# Replacements in a nanobody directed at a halobacterial output domain

The target was a halobacterial output domain-containing protein from Halobacteriales, possibly a single domain of it: MAVTETNATQLPRTDSDELCYRIVSAVAERRGVDADEIEDRLFDVVDVDALDRLLGGPASDAELEVSFTLAGVEVLVTADRTVLVTGVVE

The starting nanobody was: EVQLVESGGGLVQPGGSLRLSCAASDYTVSGNVMGWYRQAPGKGREFVAAILSENVFAYADSVKGRFTISRDNSKNTVYLQMNSLRAEDTAVYYCAALVLSPPPRTYWGQGTQVTVSS

Residues are numbered sequentially along each chain, without an antibody numbering scheme. In the starting model, binder F57, Y59 and D61 formed backbone hydrogen bonds with target S67, E65 and E63, along the edge of a strand. Binder L52 and V56 in CDR2 and L100 in CDR3 lay against a neighbouring, largely hydrophobic surface that included target V45, V46, A50, L51, L54 and F68. From the framework, Y37 touched target A59, F47 touched target L64, and K64 formed a salt bridge with target E65.

Every structure and effect on binding described here came from computation, not experiment. Each mutant was made from, and compared with, the best design so far.

## Mutant 1: S53A + N55H

In CDR2, S53 hydrogen-bonded to the backbone of target V45, while N55 grazed target S67, F68 and T69. The two replacements were predicted to strengthen binding, and both were kept. A53 only brushed target V45, H55 stayed in light contact with target S67 and F68, and binder F47 gained packing on target A62. The serine's hydrogen bond was evidently dispensable, although neither replacement could be credited separately.

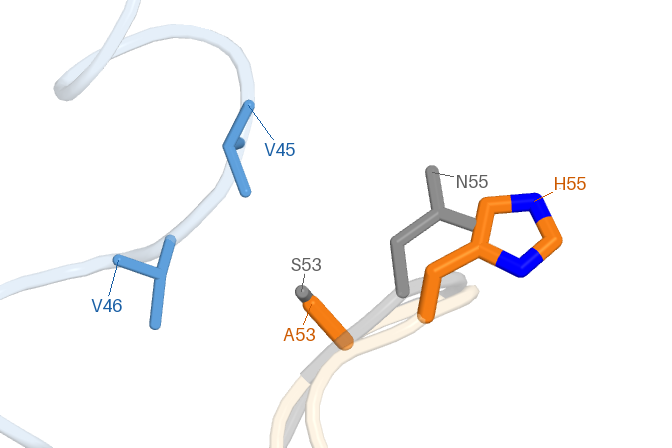
N55H and S53A beside target V45 and V46, with old side chains in gray, new ones in orange and target residues in blue. In every panel, a dashed line is a polar contact in that particular model; some don't hold up in repeat predictions, and the text doesn't count them.

## Mutant 2: L52D + L98M + S101L

Binder L52 rested on target L51 and L54. In CDR3, L98 lay against target P58, and S101 scarcely reached target R53. The predicted effect was strongly negative, and the mutant was discarded. It could not be placed reliably on the target. Burying a carboxylate against leucines is costly, which made L52D a plausible cause, though the other replacements may have contributed.

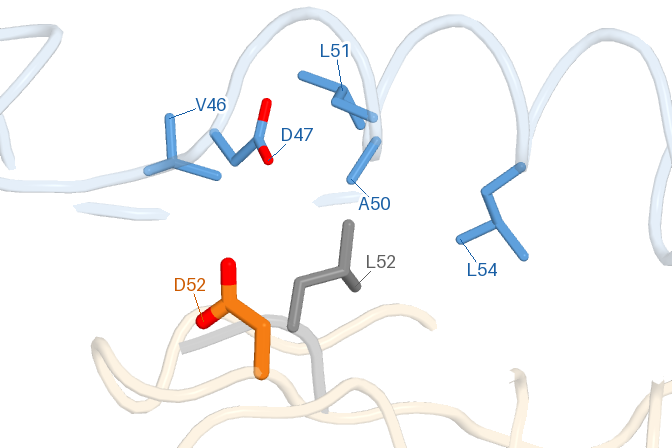
L52D, overlaid on the earlier pose, with target V46, D47, A50, L51 and L54.

## Mutant 3: L52M + S101W

Here the leucine contacting target L51 and L54 became methionine, and the serine near target R53 became tryptophan. The predicted effect was about neutral, so the pair was not adopted. M52 retained the leucine's partners, while W101 made no lasting contact. The pose shifted, bringing binder V33, A50 and L98 onto the target helix and separating binder F47 from target A62. Position 52 seemed able to accept another flexible hydrophobic side chain.

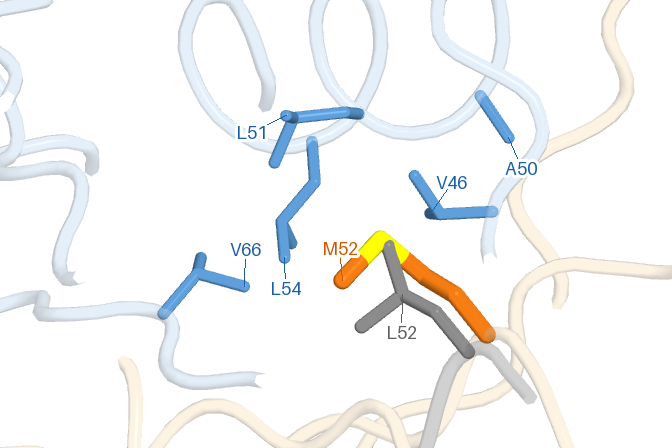
L52M with target V46, A50, L51, L54 and V66.

## Mutant 4: L98I

Binder L98, which packed against target P58, was exchanged for its isomer. This single replacement was predicted to weaken binding greatly and was rejected. No dependable pose emerged. Isoleucine is similarly hydrophobic but branches at the β-carbon, next to the backbone, so it may have disturbed the local packing or the shape of CDR3.

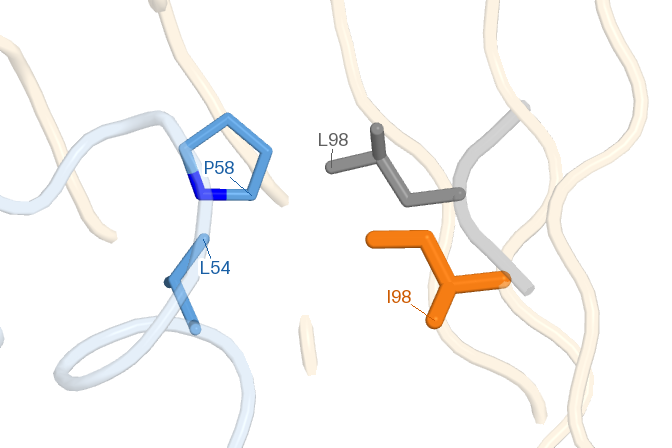
L98I with target L54 and P58.

## Mutant 5: V33T + H55D + S101D

All three original residues made only glancing contacts: V33 in CDR1 with target A50, H55 with target S67 and F68, and S101 with target R53. Together the replacements had a large negative predicted effect and were dropped. The model gave no reliable complex. Added negative charge may have suited this acidic target poorly, but the contacts did not identify a cause.

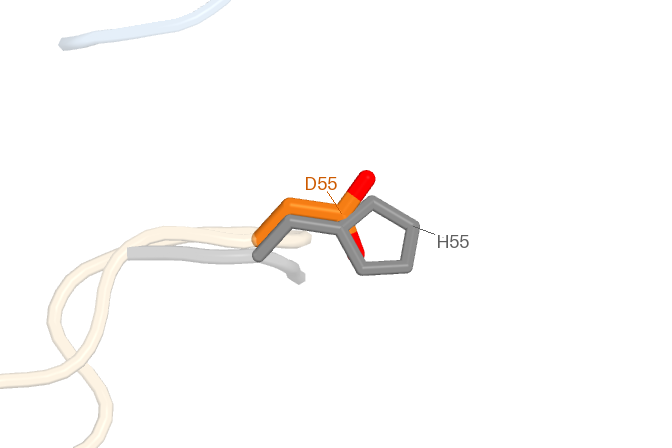
H55D, with no target residue near enough to be drawn.

## Mutant 6: P102Q

P102 in CDR3 packed on target R53. Replacing it with glutamine was predicted to strengthen binding, and this mutant became the best design so far. Q102 itself had no persistent target contact. Instead, binder V33 gained packing on target A50, binder A50 on target L54, and binder L98 on target R53, while binder F47 left target A62. Removing the proline ring may have let the loop settle differently. However, mutant 3 had shown the same changes without a gain, so they were not a full explanation.

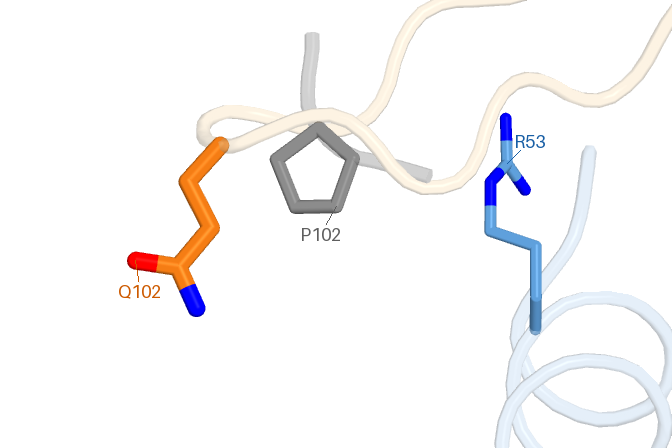
P102Q with target R53.

## Mutant 7: F57Y + Y59G

These CDR2 residues paired through their backbones with target S67 and E65. The predicted effect of replacing both was sharply negative, and neither replacement was retained. The binder's position became uncertain. Glycine can still form backbone hydrogen bonds, but its flexibility may have loosened the strand that presented them. A cost from the new hydroxyl at position 57 could not be excluded.

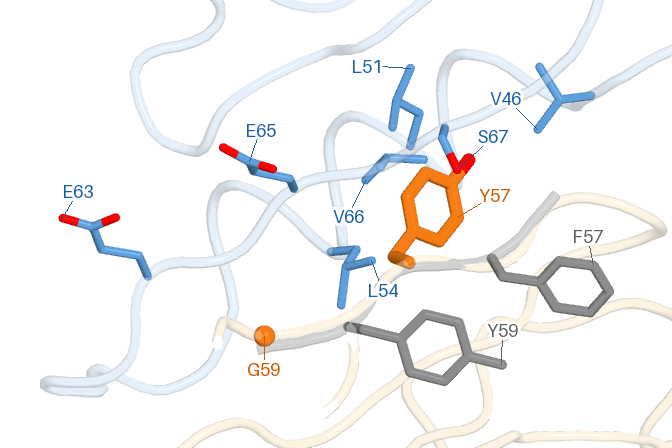
F57Y and Y59G, overlaid on the earlier pose, with nearby target residues including E65, V66 and S67.

## Mutant 8: F57V + L98I

F57 shared a backbone hydrogen bond with target S67, and L98 now lay against target R53 and L54. The pair was predicted to weaken binding severely and was set aside. No trustworthy pose was found. Because L98I alone had been damaging in an earlier background, the result said little about valine at position 57.

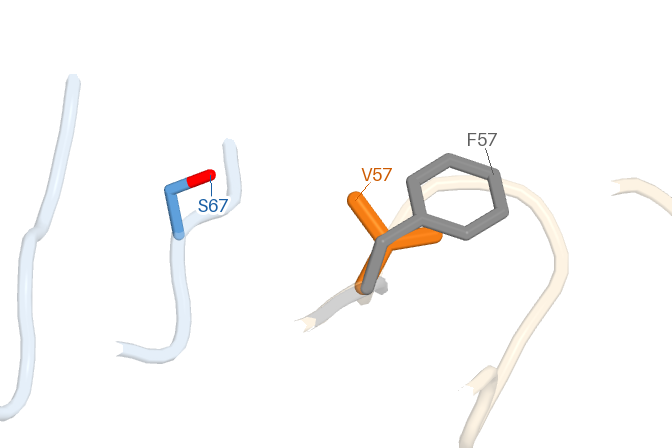
F57V with target S67.

## Mutant 9: L98I

The isoleucine replacement was next made alone in the design carrying Q102, where L98 contacted target R53 and L54. Its predicted effect was again strongly negative, and leucine stayed. The complex could not be modelled with confidence. L98I was therefore sufficient to account for mutant 8, and the preference for leucine held in both backgrounds.

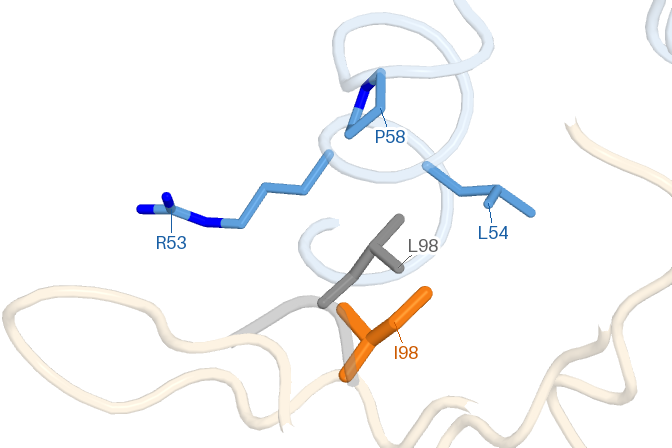
L98I with target R53, L54 and P58.

## Mutant 10: L98Q

The same leucine, packed on target R53 and L54, was changed to glutamine. Binding was predicted to weaken greatly, and the replacement was discarded. Once more there was no reliable pose. Glutamine lacks a β-branch but ends in a polar amide. Taken with the isoleucine results, this suggested that position 98 needed both the shape and the hydrophobicity of leucine.

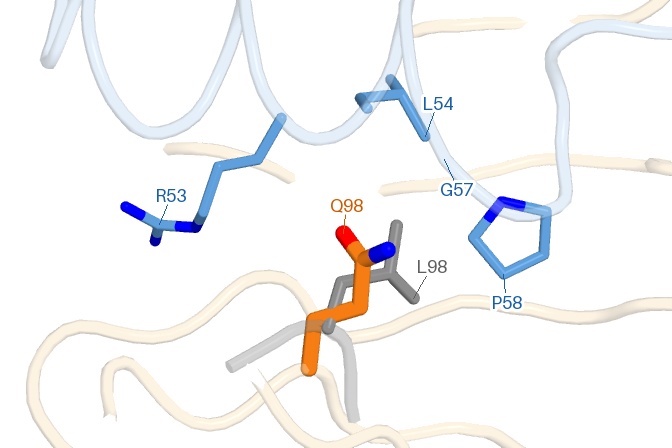
L98Q with target R53, L54, G57 and P58.

## Mutant 11: A53G + Q102P

Binder A53 lightly touched target V45, and Q102 had no regular partner. The predicted effect of the pair was negative, leaving the best design so far unchanged. Neither G53 nor P102 held a target contact. Binder V33 gained packing on target L54 and binder L52 on target A50, but binder T106 lost target P58. Either greater flexibility in CDR2 or the reversal of P102Q could have been responsible.

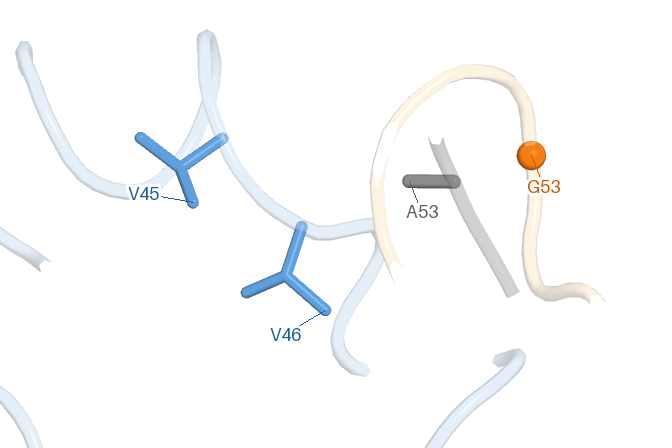
A53G with target V45 and V46.

## Mutant 12: V33I + H55G + V99R

V33 packed on target A50, H55 skimmed target S67 and F68, and V99 in CDR3 was linked to target R53 by a backbone hydrogen bond. These replacements were predicted to weaken binding markedly and were not kept. The model could not settle on a pose. An arginine close to target R53 might have been repelled, but the three effects could not be separated.

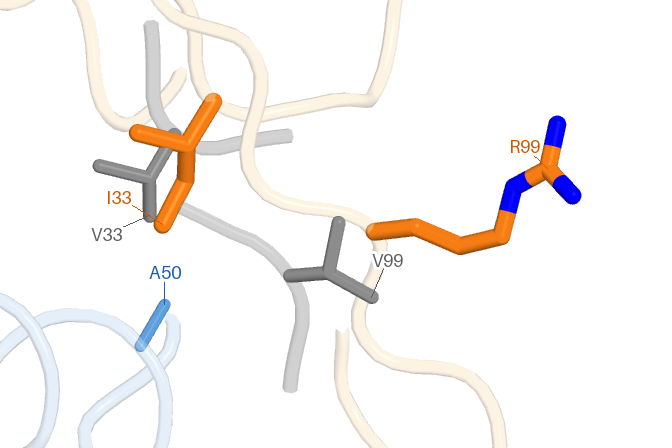
V33I and V99R with target A50.

## Mutant 13: A58D

A58, between the strand-pairing residues of CDR2, packed against target V66. Aspartate here had a large negative predicted effect and was rejected. No credible pose remained. The replacement probably forced a larger, charged group into a snug hydrophobic space, where it could neither keep its water nor find a compensating partner.

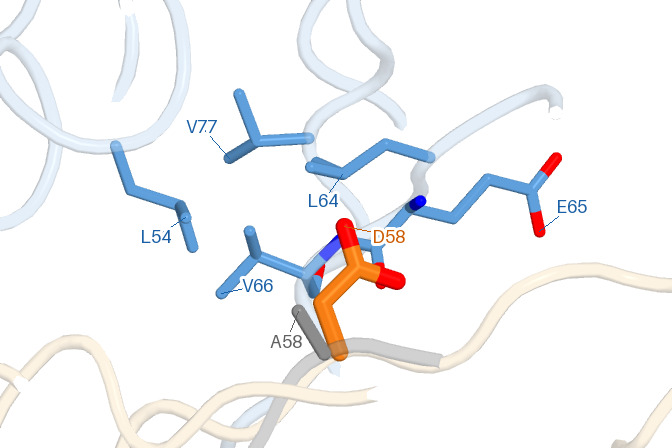
A58D, overlaid on the earlier pose, with target L54, L64, E65, V66 and V77.

## Mutant 14: T106V

T106 in CDR3 hydrogen-bonded to target R53 and packed on target P58. Valine was predicted to weaken binding greatly, so threonine was retained. In the new pose, V106 formed a backbone hydrogen bond with target T9 and packed on target L11, while binder V33, L98 and V99 lost contacts with the helix. Since valine resembles threonine in shape but lacks its hydroxyl, that group probably helped hold the binder at its original site.

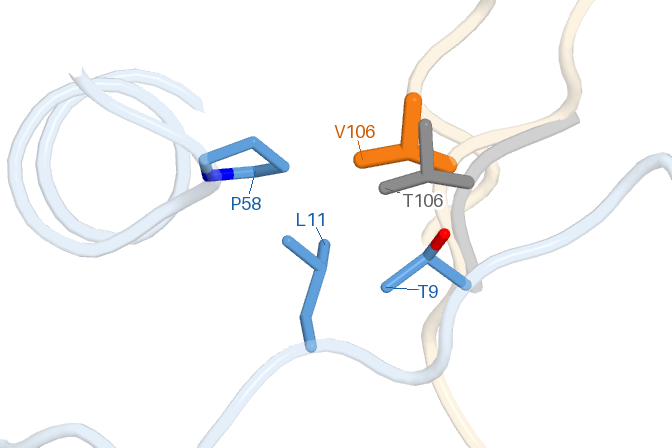
T106V, with the old binder overlaid on the new pose, beside target T9, L11 and P58.

## Mutant 15: V56D + Y59F

V56 lay against target V46 and F68, and the backbone of Y59 paired with target E65. The predicted effect was strongly negative, and the pair was abandoned. The binder had no well-defined placement. Y59F removed only a hydroxyl, whereas V56D put a charge on a hydrophobic patch, making the latter the likelier cause.

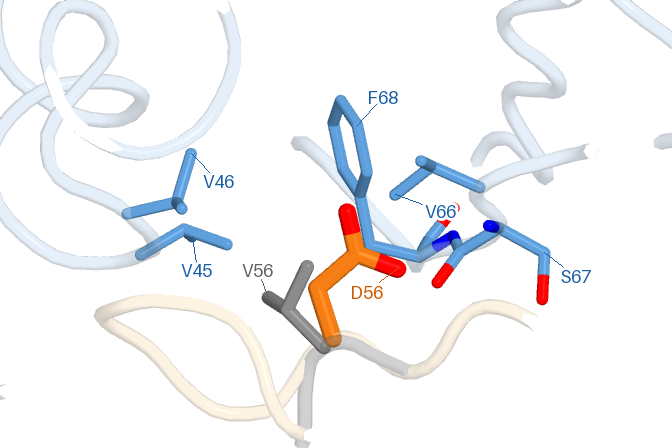
V56D, overlaid on the earlier pose, with target V45, V46, V66, S67 and F68.

## Mutant 16: V33T + Y59T + Q102P

V33 contacted target A50, Y59 paired with the backbone of target E65, and Q102 made no consistent contact. This combination was predicted to strengthen binding and became the best design so far. T59 preserved the backbone bond, P102 packed on target R53, and T33 had no stable partner. Binder Y37 exchanged packing on target P58 for a hydrogen bond to its backbone, and binder F47 gained target A59 and A62. Binder A50 and A58 lost their packing on target L54 and V66, respectively.

Threonine favors β-strands and may have supported the pairing, although no replacement was isolated. The return of proline suggested that the preference at position 102 depended on the surrounding sequence.

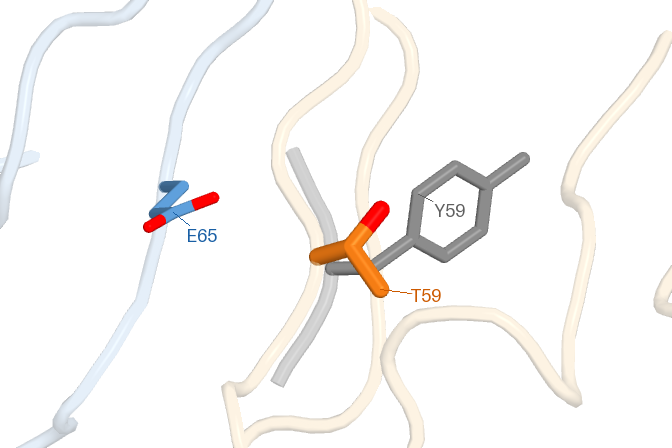
Y59T with target E65.

## Mutant 17: V56M + L98I + L100I

V56 packed on target V45, V46 and F68, L98 on target P58, and L100 on target A50, R53, L54 and P58. Although all three positions stayed hydrophobic, the predicted effect was strongly negative and the mutant was discarded. It yielded no reliable pose. L98I could again have been enough, leaving the other replacements unresolved.

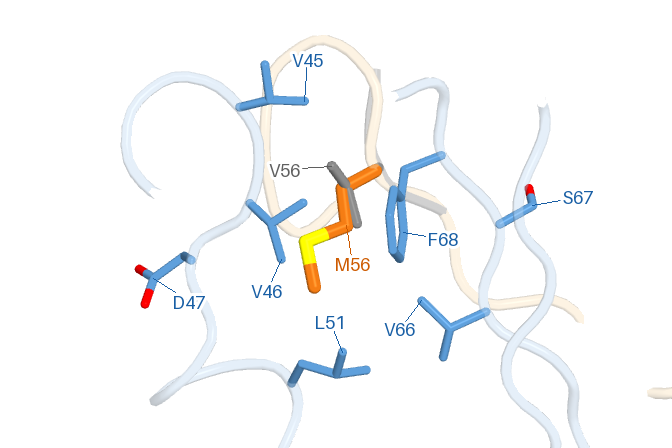
V56M with nearby target residues including V45, V46 and F68.

## The resulting design and its target

Mutant 16 was the best design overall, differing from the start by V33T + S53A + N55H + Y59T. It was predicted to bind much more strongly than the starting nanobody, with moderate confidence in the modelled interface.

Its sequence was: EVQLVESGGGLVQPGGSLRLSCAASDYTVSGNTMGWYRQAPGKGREFVAAILAEHVFATADSVKGRFTISRDNSKNTVYLQMNSLRAEDTAVYYCAALVLSPPPRTYWGQGTQVTVSS

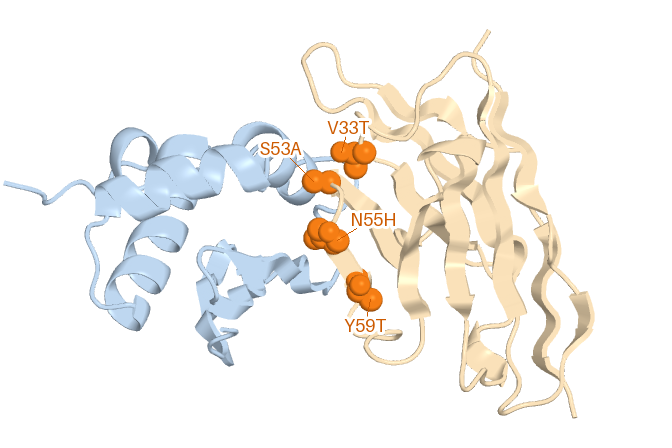
The final complex, with the target in pale blue, the binder in pale orange and side chains that differ from the start as orange spheres.

The predictions favored a binder that paired with the target's strand edge while covering the adjacent hydrophobic surface. Binder F57, T59 and D61 supplied backbone hydrogen bonds to target S67, E65 and E63, with no need for an aromatic ring at position 59. Binder K64 added a salt bridge to target E65, and framework Y37 and F47 held the target loop around P58 to A62.

For packing, the models favored leucine or methionine at binder position 52 against target L51 and L54, a small nonpolar residue at 58, and specifically leucine at 98 near target P58. Hydrophobic V56 and L100 completed the surface, though neither was varied alone. Threonine was preferred to valine at 106, while positions 33 and 102 appeared more adaptable.

The clearest replacements to avoid were aspartate at 58, isoleucine or glutamine at 98, and valine at 106. With less certainty, because they came only in combinations, the predictions also disfavored aspartate at 52 or 56 and glycine within the pairing strand.